Researcher: The site on this HTH marR-type domain-containing protein, from an unclassified Aeromicrobium, mixes leucines and valines with acidic and basic side chains. A helical minibinder has to cover the greasy patches without stranding the charges between them.

The target sequence is: MEPLGLLPREGAALLVLRSHGELTQARLGHHLGVDANTLVMILKKLESRGLVERRRDPVDRRRHLVGITVEGDDLRSQVDAAVEQVEARLLRRLDEDEMVTLRELLFLVDDVVGRHRRLAEDP

The starting binder is: SRLRREFLRRYAEVVRRGLSSPDSEERYEAKRELDRLAEDYVRESAPDGDAEEARLLADSLHWRTTERFARADLEHEANQ

Predicted starting complex, target first:
């Protein structure tokens, strides 16, 4: 349960939109692996919170594109910060073997280029 | 703890498998397995009073894995 009121699939939608930019509902659903009914429910919640918005597809005016809003990206950033704090707290509780395994896992999922850039910015 | 260590080990194995594939369907299936692993870990941690900690760890990892899998999908789509 996310302390910021997001279910995992709702958070996943924000991550996908942040990474890909605007997508049709069909493509967003494909990336999330959910059916159309589930996606409609996810998008209604995110729209009601102002985290995503739809606009008409300029190429095919019968469709809408879904995009993340400034508020949605801000919430995504707040979740990133909360995750960092959870990780820091958990590292203090792990034994040596668990820390090695967690560090290996975080290396797999961390963007080496992005992490290197962050370290260069922190001098 | 033995439960947490085994959870982390299994999680890493599934993530590694998902990232080794160019096929987004494999990452989707990996994500389903990761969800099941997290549910099991939380449930198995509850008798010791550790369910909240287990949920926090699993949610943290899911967040990072979702972001990483989304980038992998984007990279492979660009090559198509």
């Amino acid at each position: 349960m996310e302390p910021l009121g997001l279910l995992p699939r709702e958070g996943a939608a924000l991550l996908v939109l942040r990474s890909h930019g605007e997508l049709t509902q069909a493509r967003l659903g494909h990336h999330l692996g959910v059916d159309a009914n589930t996606l409609v429910m996810i998008l209604k919640k995110l729209e009601s919170r102002g985290l995503v918005e739809r606009r008409r597809d300029p190429v095919d005016r019968r469709r809408h594109l879904v995009g993340i809003t400034v508020e949605g990206d801000d919430l995504r950033s707040q979740v990133d910060a909360a995750v960092e704090q959870v990780e820091a707290r958990l590292l203090r509780r792990l034994d040596e073997d668990e820390m090695v395994t967690l560090r290996e896992l975080l290396f797999l999922v961390d963007d080496v280029v992005g992490r290197h850039r962050r370290l260069a910015e922190d001098p | 703890s033995r439960l947490r260590r085994e959870f982390l080990r299994r999680y890493a194995e599934v993530v590694r498998r998902g990232l080794s594939s160019p096929d987004s369907e494999e990452r989707y299936e990996a994500k389903r397995e990761l969800d099941r692993l997290a549910e099991d870990y939380v449930r198995e941690s509850a008798p010791d009073g550790d369910a909240e900690e287990a949920r926090l760890l699993a949610d943290s990892l899911h967040w990072r894995t979702t972001e990483r899998f989304a980038r992998a999908d984007l990279e492979h789509e660009a090559n198509q």

Modeller: Every structure here is generated by a model, and each effect on binding is predicted by scoring those interfaces rather than measured.

Researcher: What happens with Leu8Met in the binder's first helix and Trp63Arg in its third?

Modeller: That variant is less likely to bind, by the model. Trp63 lies against target Gly11, Leu15, Arg76, Val79 and Val83 and hydrogen-bonds to Asp80. Arginine forms a salt bridge with Asp80 but keeps only Leu15 of that packing. Met8 extends its reach to target Leu102 and Leu105, so losing the broad ring is the likelier cost.

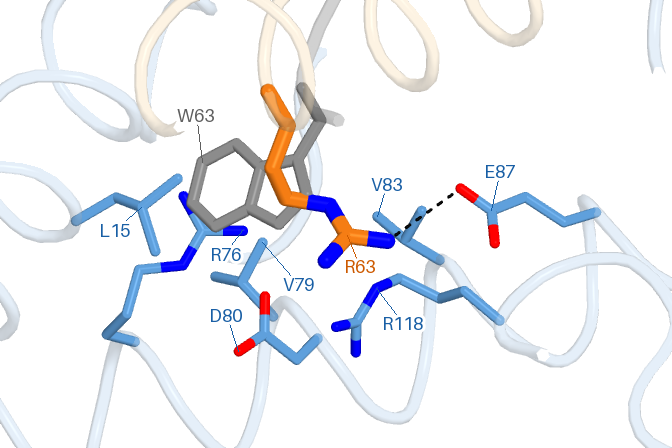
Trp63Arg near target Leu15, Val79, Asp80 and Val83, with the old side chain gray, the new one orange and target residues blue. Here and below, any dashes link polar atoms that lie close in one sampled model; the discussion ignores those that don't recur across predictions.

Researcher: And Arg4Met with Arg5Gln, in the first helix?

Modeller: The predicted chance of binding is about the same. Arg4's salt bridge to target Glu98 goes, as does Arg5's to Asp95, while Met4 still rests on Leu94 and Glu98. Those charge pairs seem dispensable, perhaps because water competes for them. The starting design remains the current lead.

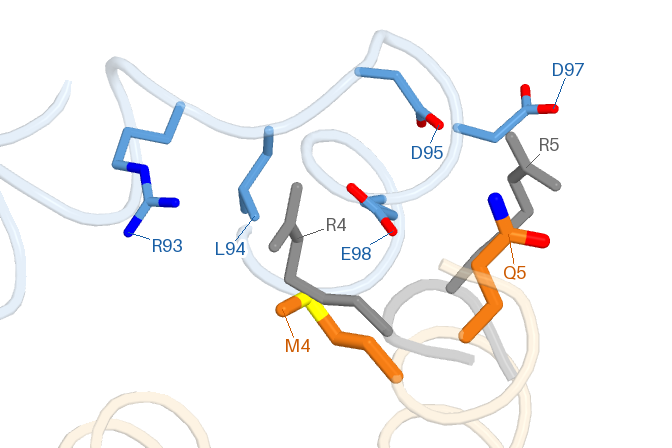
Arg4Met and Arg5Gln beside target Leu94, Asp95, Asp97 and Glu98.

Researcher: What about Ser24Ala in the second helix, with Ser60Met, Glu67Gln and Arg68Leu in the third?

Modeller: This one is more likely to bind, by the model, and becomes the current lead. Met60 trades serine's hydrogen bond to target Glu87 for packing against Glu87 and Leu90. Leu68 covers target Leu108, Val109 and Val112, where arginine met only Val109. Gln67 stays on target Leu15, and position 24 still just grazes His30. Added nonpolar contact plausibly helps, though no single change can take the credit.

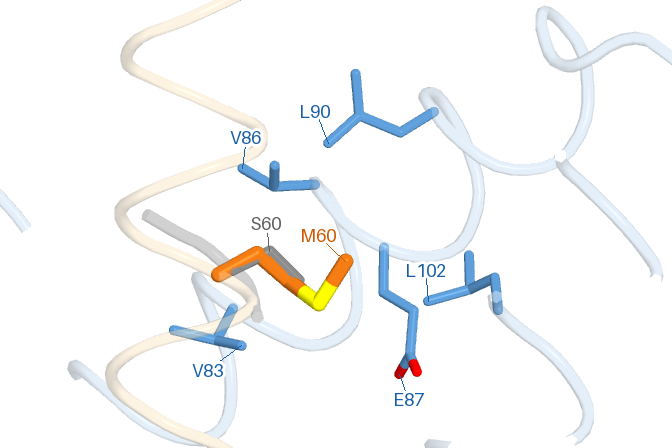
Ser60Met among target Val86, Glu87, Leu90 and Leu102.

Researcher: How does Arg32Phe with Arg64Met fare?

Modeller: The model makes it much less likely to bind. In the current lead, Arg64 on the third helix pairs with both Asp80 and Glu87 of the target. Methionine finds target Leu106 but cannot balance either acid, which I suspect is the main cost. Phe32, on the second helix, also loosens arginine's contact with target Gly33.

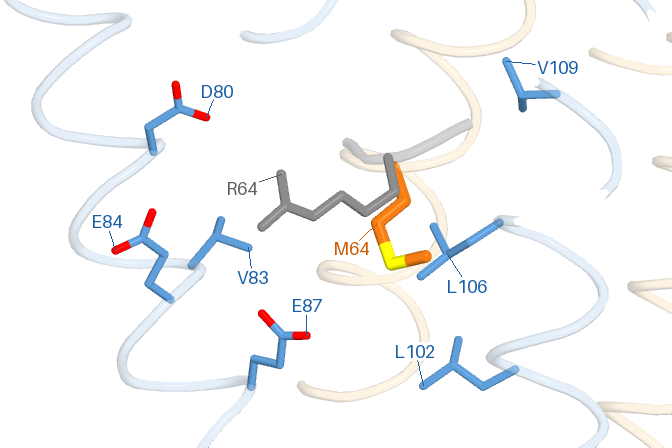
Arg64Met near target Asp80, Glu87 and Leu106.

Researcher: And Glu25Asp with Ala70Val?

Modeller: Binding becomes more likely, by the model, so both carry forward. Asp25, on the second helix, keeps the hydrogen bond to target His30. On the third, Ala70 only brushes target Ser19 and His20 in the current lead, whereas the branched valine settles against Val16. That closer fit may explain the gain, but it is not isolated.

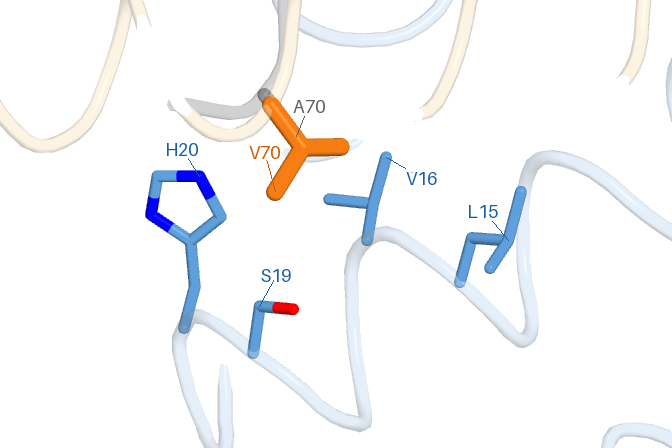
Ala70Val beside target Val16, Ser19 and His20.

Researcher: What do Leu68Asp and Ala72Glu do to the third helix?

Modeller: They leave the design less likely to bind, by the model. Leu68 has no steady contact in this lead's prediction, but Asp68 sits against target Val109. A carboxylate on a nonpolar surface sheds water without gaining a partner, which could be the penalty. Position 72 stays clear of the target either way.

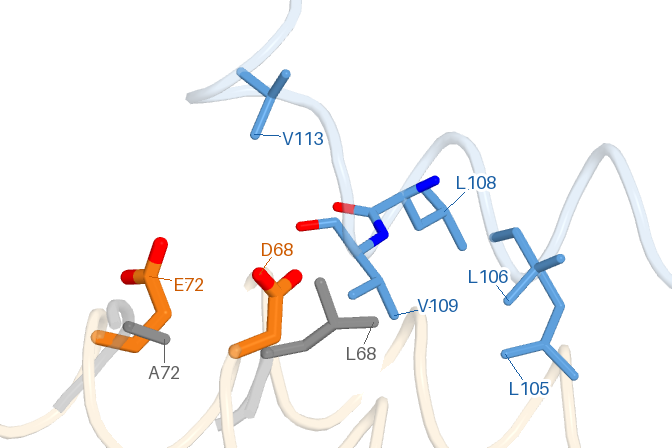
Leu68Asp and Ala72Glu, with target Leu108, Val109 and Val113.

Researcher: What about Ala38Gly in the second helix and Leu56Ala in the third?

Modeller: The model rates this variant more likely to bind, making it the current lead. Position 38 has no steady target contact, and position 56 only skims target Val86 and Leu90, adding Arg89 as alanine. Binder Tyr28 picks up target Val34, but the contacts do not really explain the improvement.

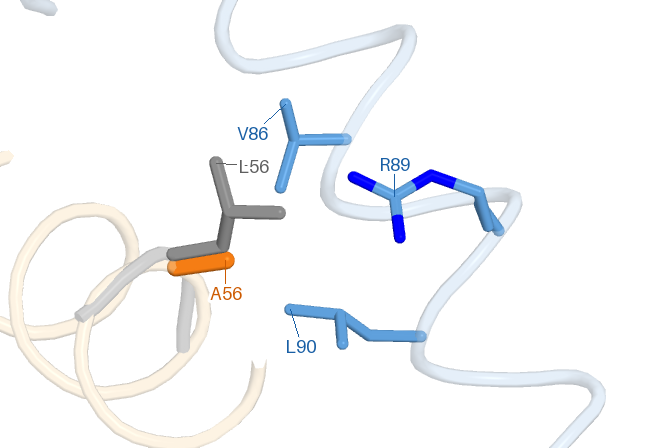
Leu56Ala facing target Val86, Arg89 and Leu90.

Researcher: And Met60Leu with Trp63Phe, both in the third helix?

Modeller: Less likely to bind, by the model. Leucine falls short of target Leu102, which Met60 now reaches. Phenylalanine keeps target Val79 and Val83 but loses Gly11, Leu15 and Arg76, and it has no ring NH to offer Asp80. Binder Arg64 and Gln67 lose their bonds to that acid too. Hydrophobicity alone seems insufficient here.

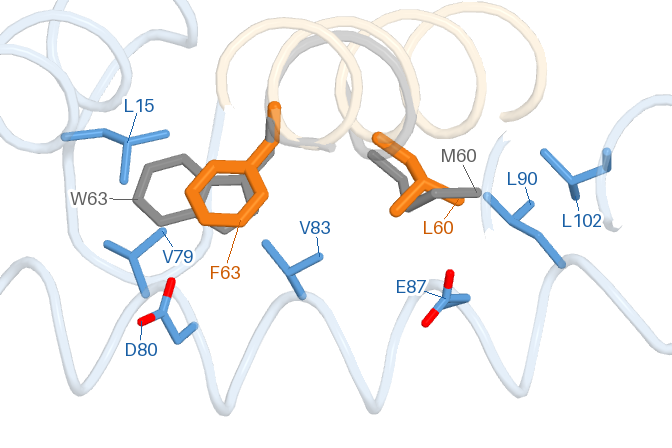
Met60Leu and Trp63Phe near target Leu15, Asp80, Val83, Leu90 and Leu102.

Researcher: How about Arg5Asn with Arg71Leu?

Modeller: The modelled likelihood of binding drops. Asn5 gives up salt bridges to target Asp95 and Asp97 and a backbone hydrogen bond to Glu98. Leu71, late in the third helix, adds target Val113 and His116 to arginine's contact with Val112, yet that brings no net benefit. The earlier variant with Gln5 did no harm, so I cannot simply blame the lost charge.

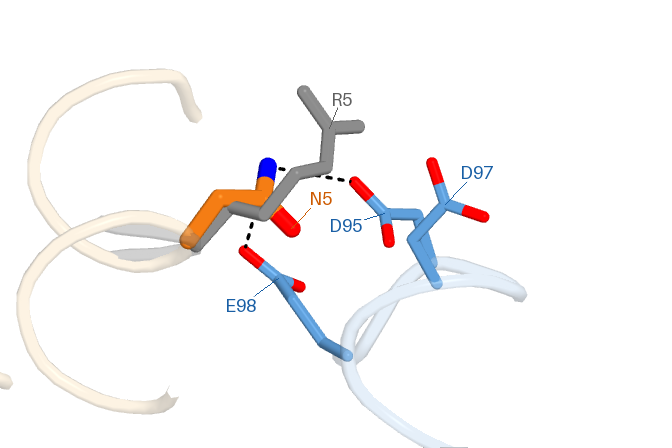
Arg5Asn beside target Asp95, Asp97 and Glu98.

Researcher: Then what about Arg5Gln with Tyr11Ala, in the first helix?

Modeller: That is about as likely to bind as the current lead, by the model, so the lead stays. Gln5 loses the same bonds as asparagine and still lies on target Glu98. Ala11 gives up only a glancing touch on target Leu105. Neither original side chain looks essential.

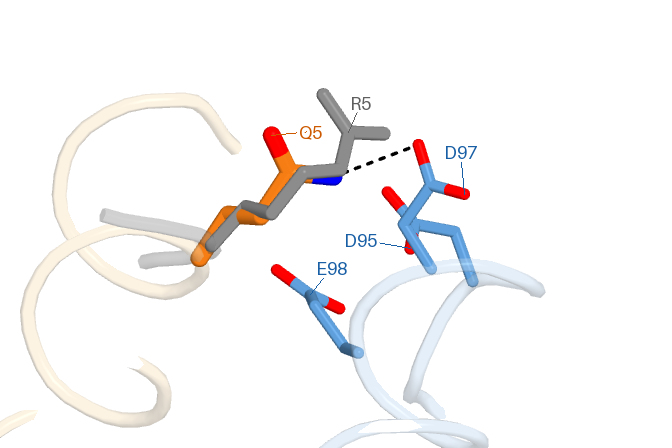
Arg5Gln next to target Asp95, Asp97 and Glu98.

Researcher: What comes of Arg9Ala, Pro47Ala, Gln67Glu and Asp73Glu together?

Modeller: A design far less likely to bind, by the model. Gln67 hydrogen-bonds to target Asp80, whereas glutamate puts a negative charge beside it, despite gaining a salt bridge to Arg76. Further along the third helix, Glu73 loses aspartate's hydrogen bond to target His31, and the second helix loses contacts with His30. Binder positions 9 and 47 have little or no contact. Repulsion may contribute, but the starting design also has Glu67, so it may not be the whole story.

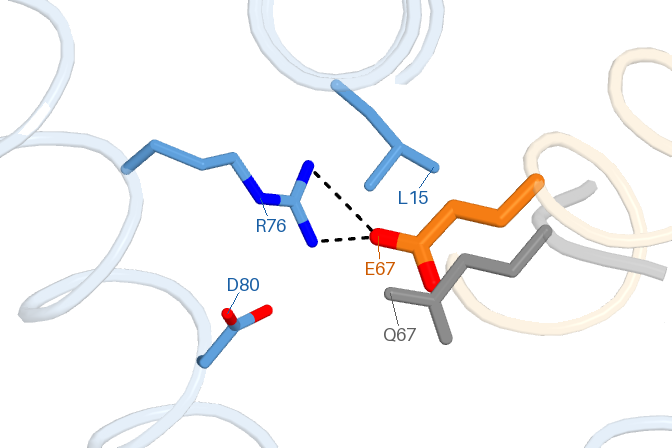
Gln67Glu near target Leu15, Arg76 and Asp80, with the old binder laid onto the new pose.

Researcher: And Glu29Arg in the second helix with Ala72Val in the third?

Modeller: The predicted chance of binding barely moves, and neither is kept. These positions make no steady target contact before or after, which probably explains why even a charge reversal is tolerated.

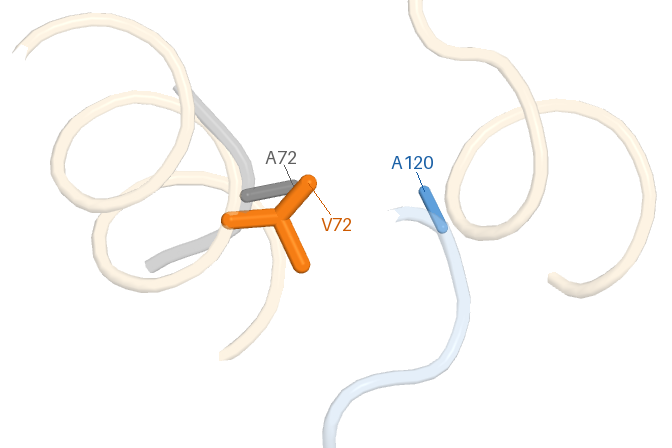
Ala72Val, shown with target Ala120.

Researcher: What about Lys31Glu with Ala56Asp?

Modeller: By the model, that pair is less likely to bind. Lys31, on the second helix, hydrogen-bonds to the backbone of target His31 and lies against Gly33. Glutamate pairs with target Arg9 instead, and binder Asp25 and Tyr28 lose their hold on His30. Asp56 meanwhile puts a charge near target Leu90. Either change could outweigh the new salt bridge.

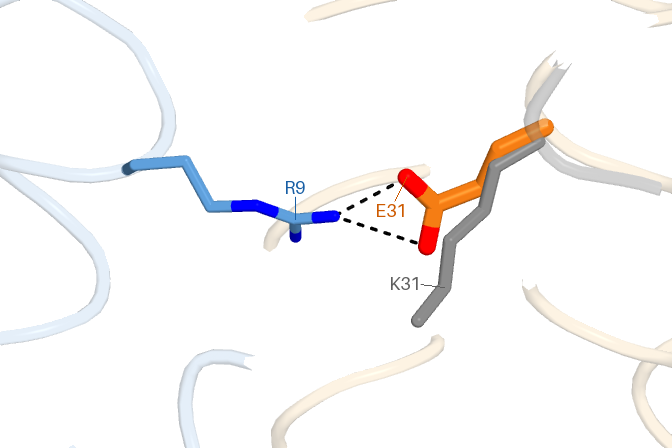
Lys31Glu with target Arg9, the old binder laid onto the new pose.

Researcher: And Leu68Ile with Arg71Lys, in the third helix?

Modeller: The model finds it no more or less likely to bind, so the current lead stands. Ile68 keeps target Val109 and exchanges Leu108 for Val112, while Lys71 lets go of Val112. This patch appears tolerant of side-chain shape.

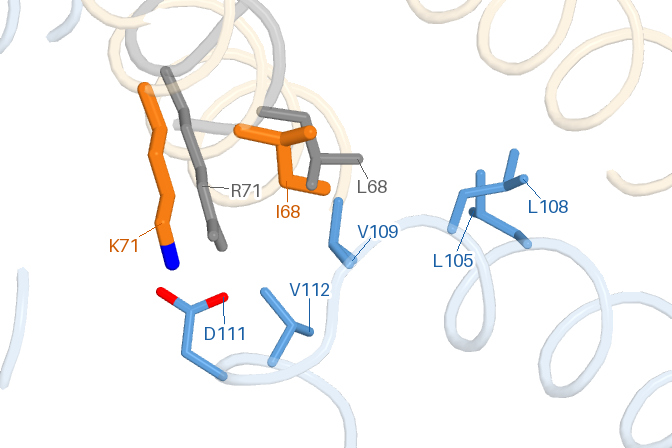
Leu68Ile and Arg71Lys near target Leu108, Val109 and Val112.

Researcher: What if Ala56Leu, Met60Ser, Leu68Arg and Val70Ala restore those starting residues?

Modeller: Binding is then much less likely, by the model. Ser60 regains its hydrogen bond to target Glu87 but leaves Leu90 and Leu102, and Ala70 hardly reaches Val16. Leu56 meets target Val86, and Arg68 bonds to the backbone of Leu108. The lost nonpolar packing seems to be worth more than these new contacts.

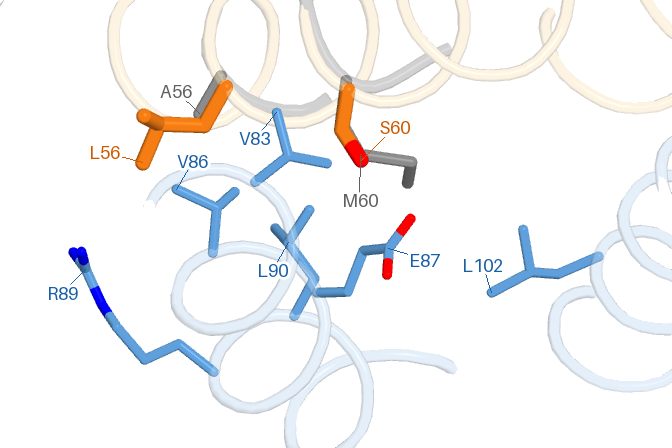
Met60Ser and Ala56Leu beside target Val86, Glu87, Leu90 and Leu102.

Researcher: And Leu68Arg with Val70Asn?

Modeller: The modelled likelihood of binding is essentially unchanged, and the current lead stays. Arg68 keeps target Val109, bonds to the Leu108 backbone and pairs with Asp111. Asn70 keeps target Val16 and adds Ser19 and a hydrogen bond to the Leu15 backbone. Polar groups seem acceptable here when they find partners, so Arg68 alone probably does not explain the previous drop.

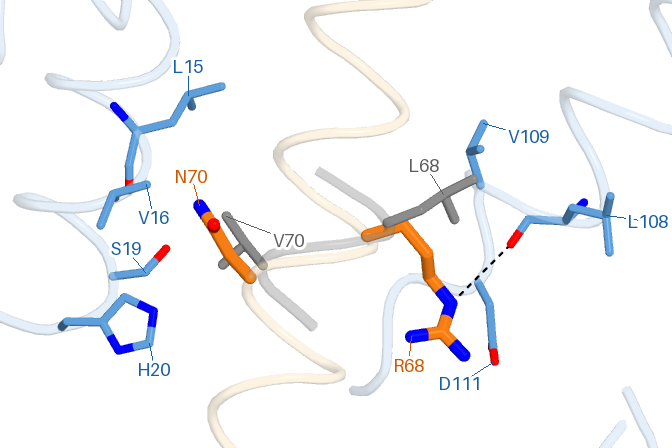
Leu68Arg and Val70Asn with target Leu15, Val16, Ser19, Leu108, Val109 and Asp111.

Researcher: How do Arg4Lys and Asp35Asn compare?

Modeller: About equally likely to bind, by the model, and neither carries forward. Lys4 still touches target Glu98 but loses the salt bridge, along with contacts to Arg93 and Leu94. Asn35, on the second helix, replaces a salt bridge to target Arg9 with packing and a hydrogen bond to the Gly33 backbone. Neither charge pair appears decisive.

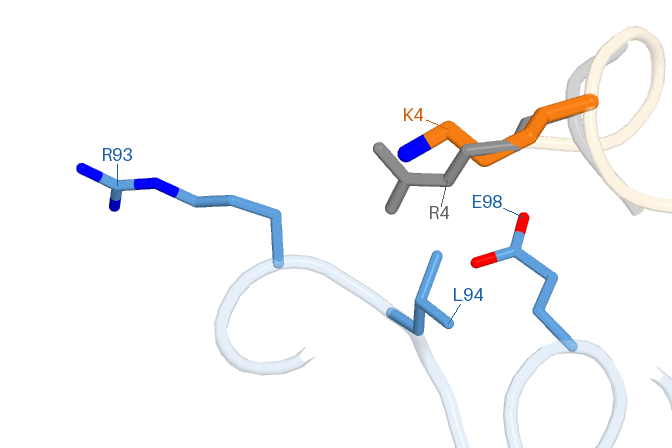
Arg4Lys beside target Arg93, Leu94 and Glu98.

Researcher: What about Arg5Asn, Leu61Glu, Val70Leu and Asp73Tyr?

Modeller: That variant is far less likely to bind, by the model, which cannot place it on the target with confidence. In the current lead, Leu61 lies near target Leu102 and Leu105, Val70 meets Val16, Asp73 bonds to His31 and Arg5 pairs with Asp95 and Asp97. A charge among leucines or extra bulk at 70 and 73 might interfere, but without a reliable pose that is conjecture.

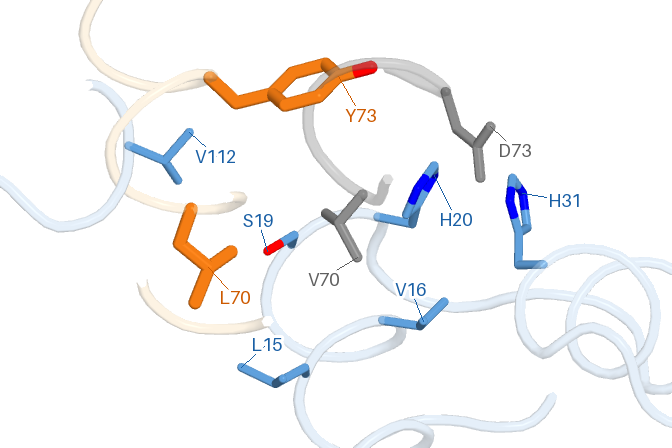
Val70Leu and Asp73Tyr near target Val16, His20 and His31, with the variant laid onto the earlier design's pose.

Researcher: Which design comes out best overall?

Modeller: The one carrying Ser24Ala, Glu25Asp, Ala38Gly, Leu56Ala, Ser60Met, Glu67Gln, Arg68Leu and Ala70Val. By the model it is far more likely to bind than the start, and its predicted interface is confident.

Its sequence is: SRLRREFLRRYAEVVRRGLSSPDADERYEAKRELDRLGEDYVRESAPDGDAEEARALADMLHWRTTQLFVRADLEHEANQ

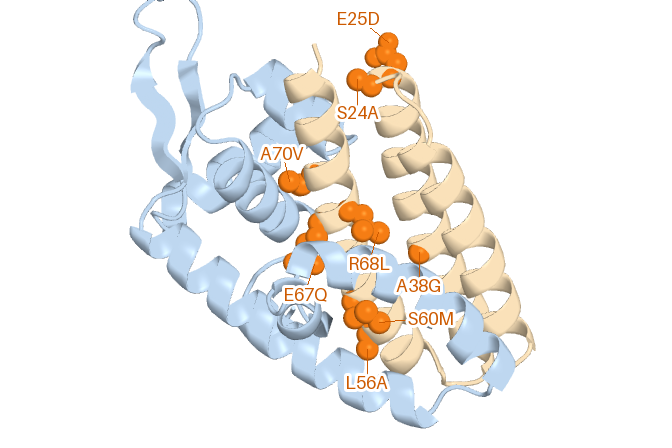
The whole final complex, with the target pale blue, the binder pale orange and side chains that differ from the start as orange spheres.

Researcher: So what does this target want from a binder?

Modeller: The predictions favor an interface built on the third helix, though every inference comes from grouped changes. They favor a long nonpolar side chain at 60 reaching target Leu90 and Leu102, and tryptophan at 63 spanning Leu15 to Val83. Target Asp80 is best met by Trp63, a positive Arg64 that also pairs with Glu87, and a neutral donor such as Gln67.

Positions 68 and 70 suit moderate nonpolar side chains, or polar ones with partners, and alanine serves at 56. Binder Asp25, Lys31 and Asp73 hold target His30 and His31, while positions 4, 5, 11, 29, 35 and 72 allow some latitude. The predictions argue against replacing Trp63, shortening Met60, removing Arg64's charge, or putting acids at 31, 56, 67 or 68.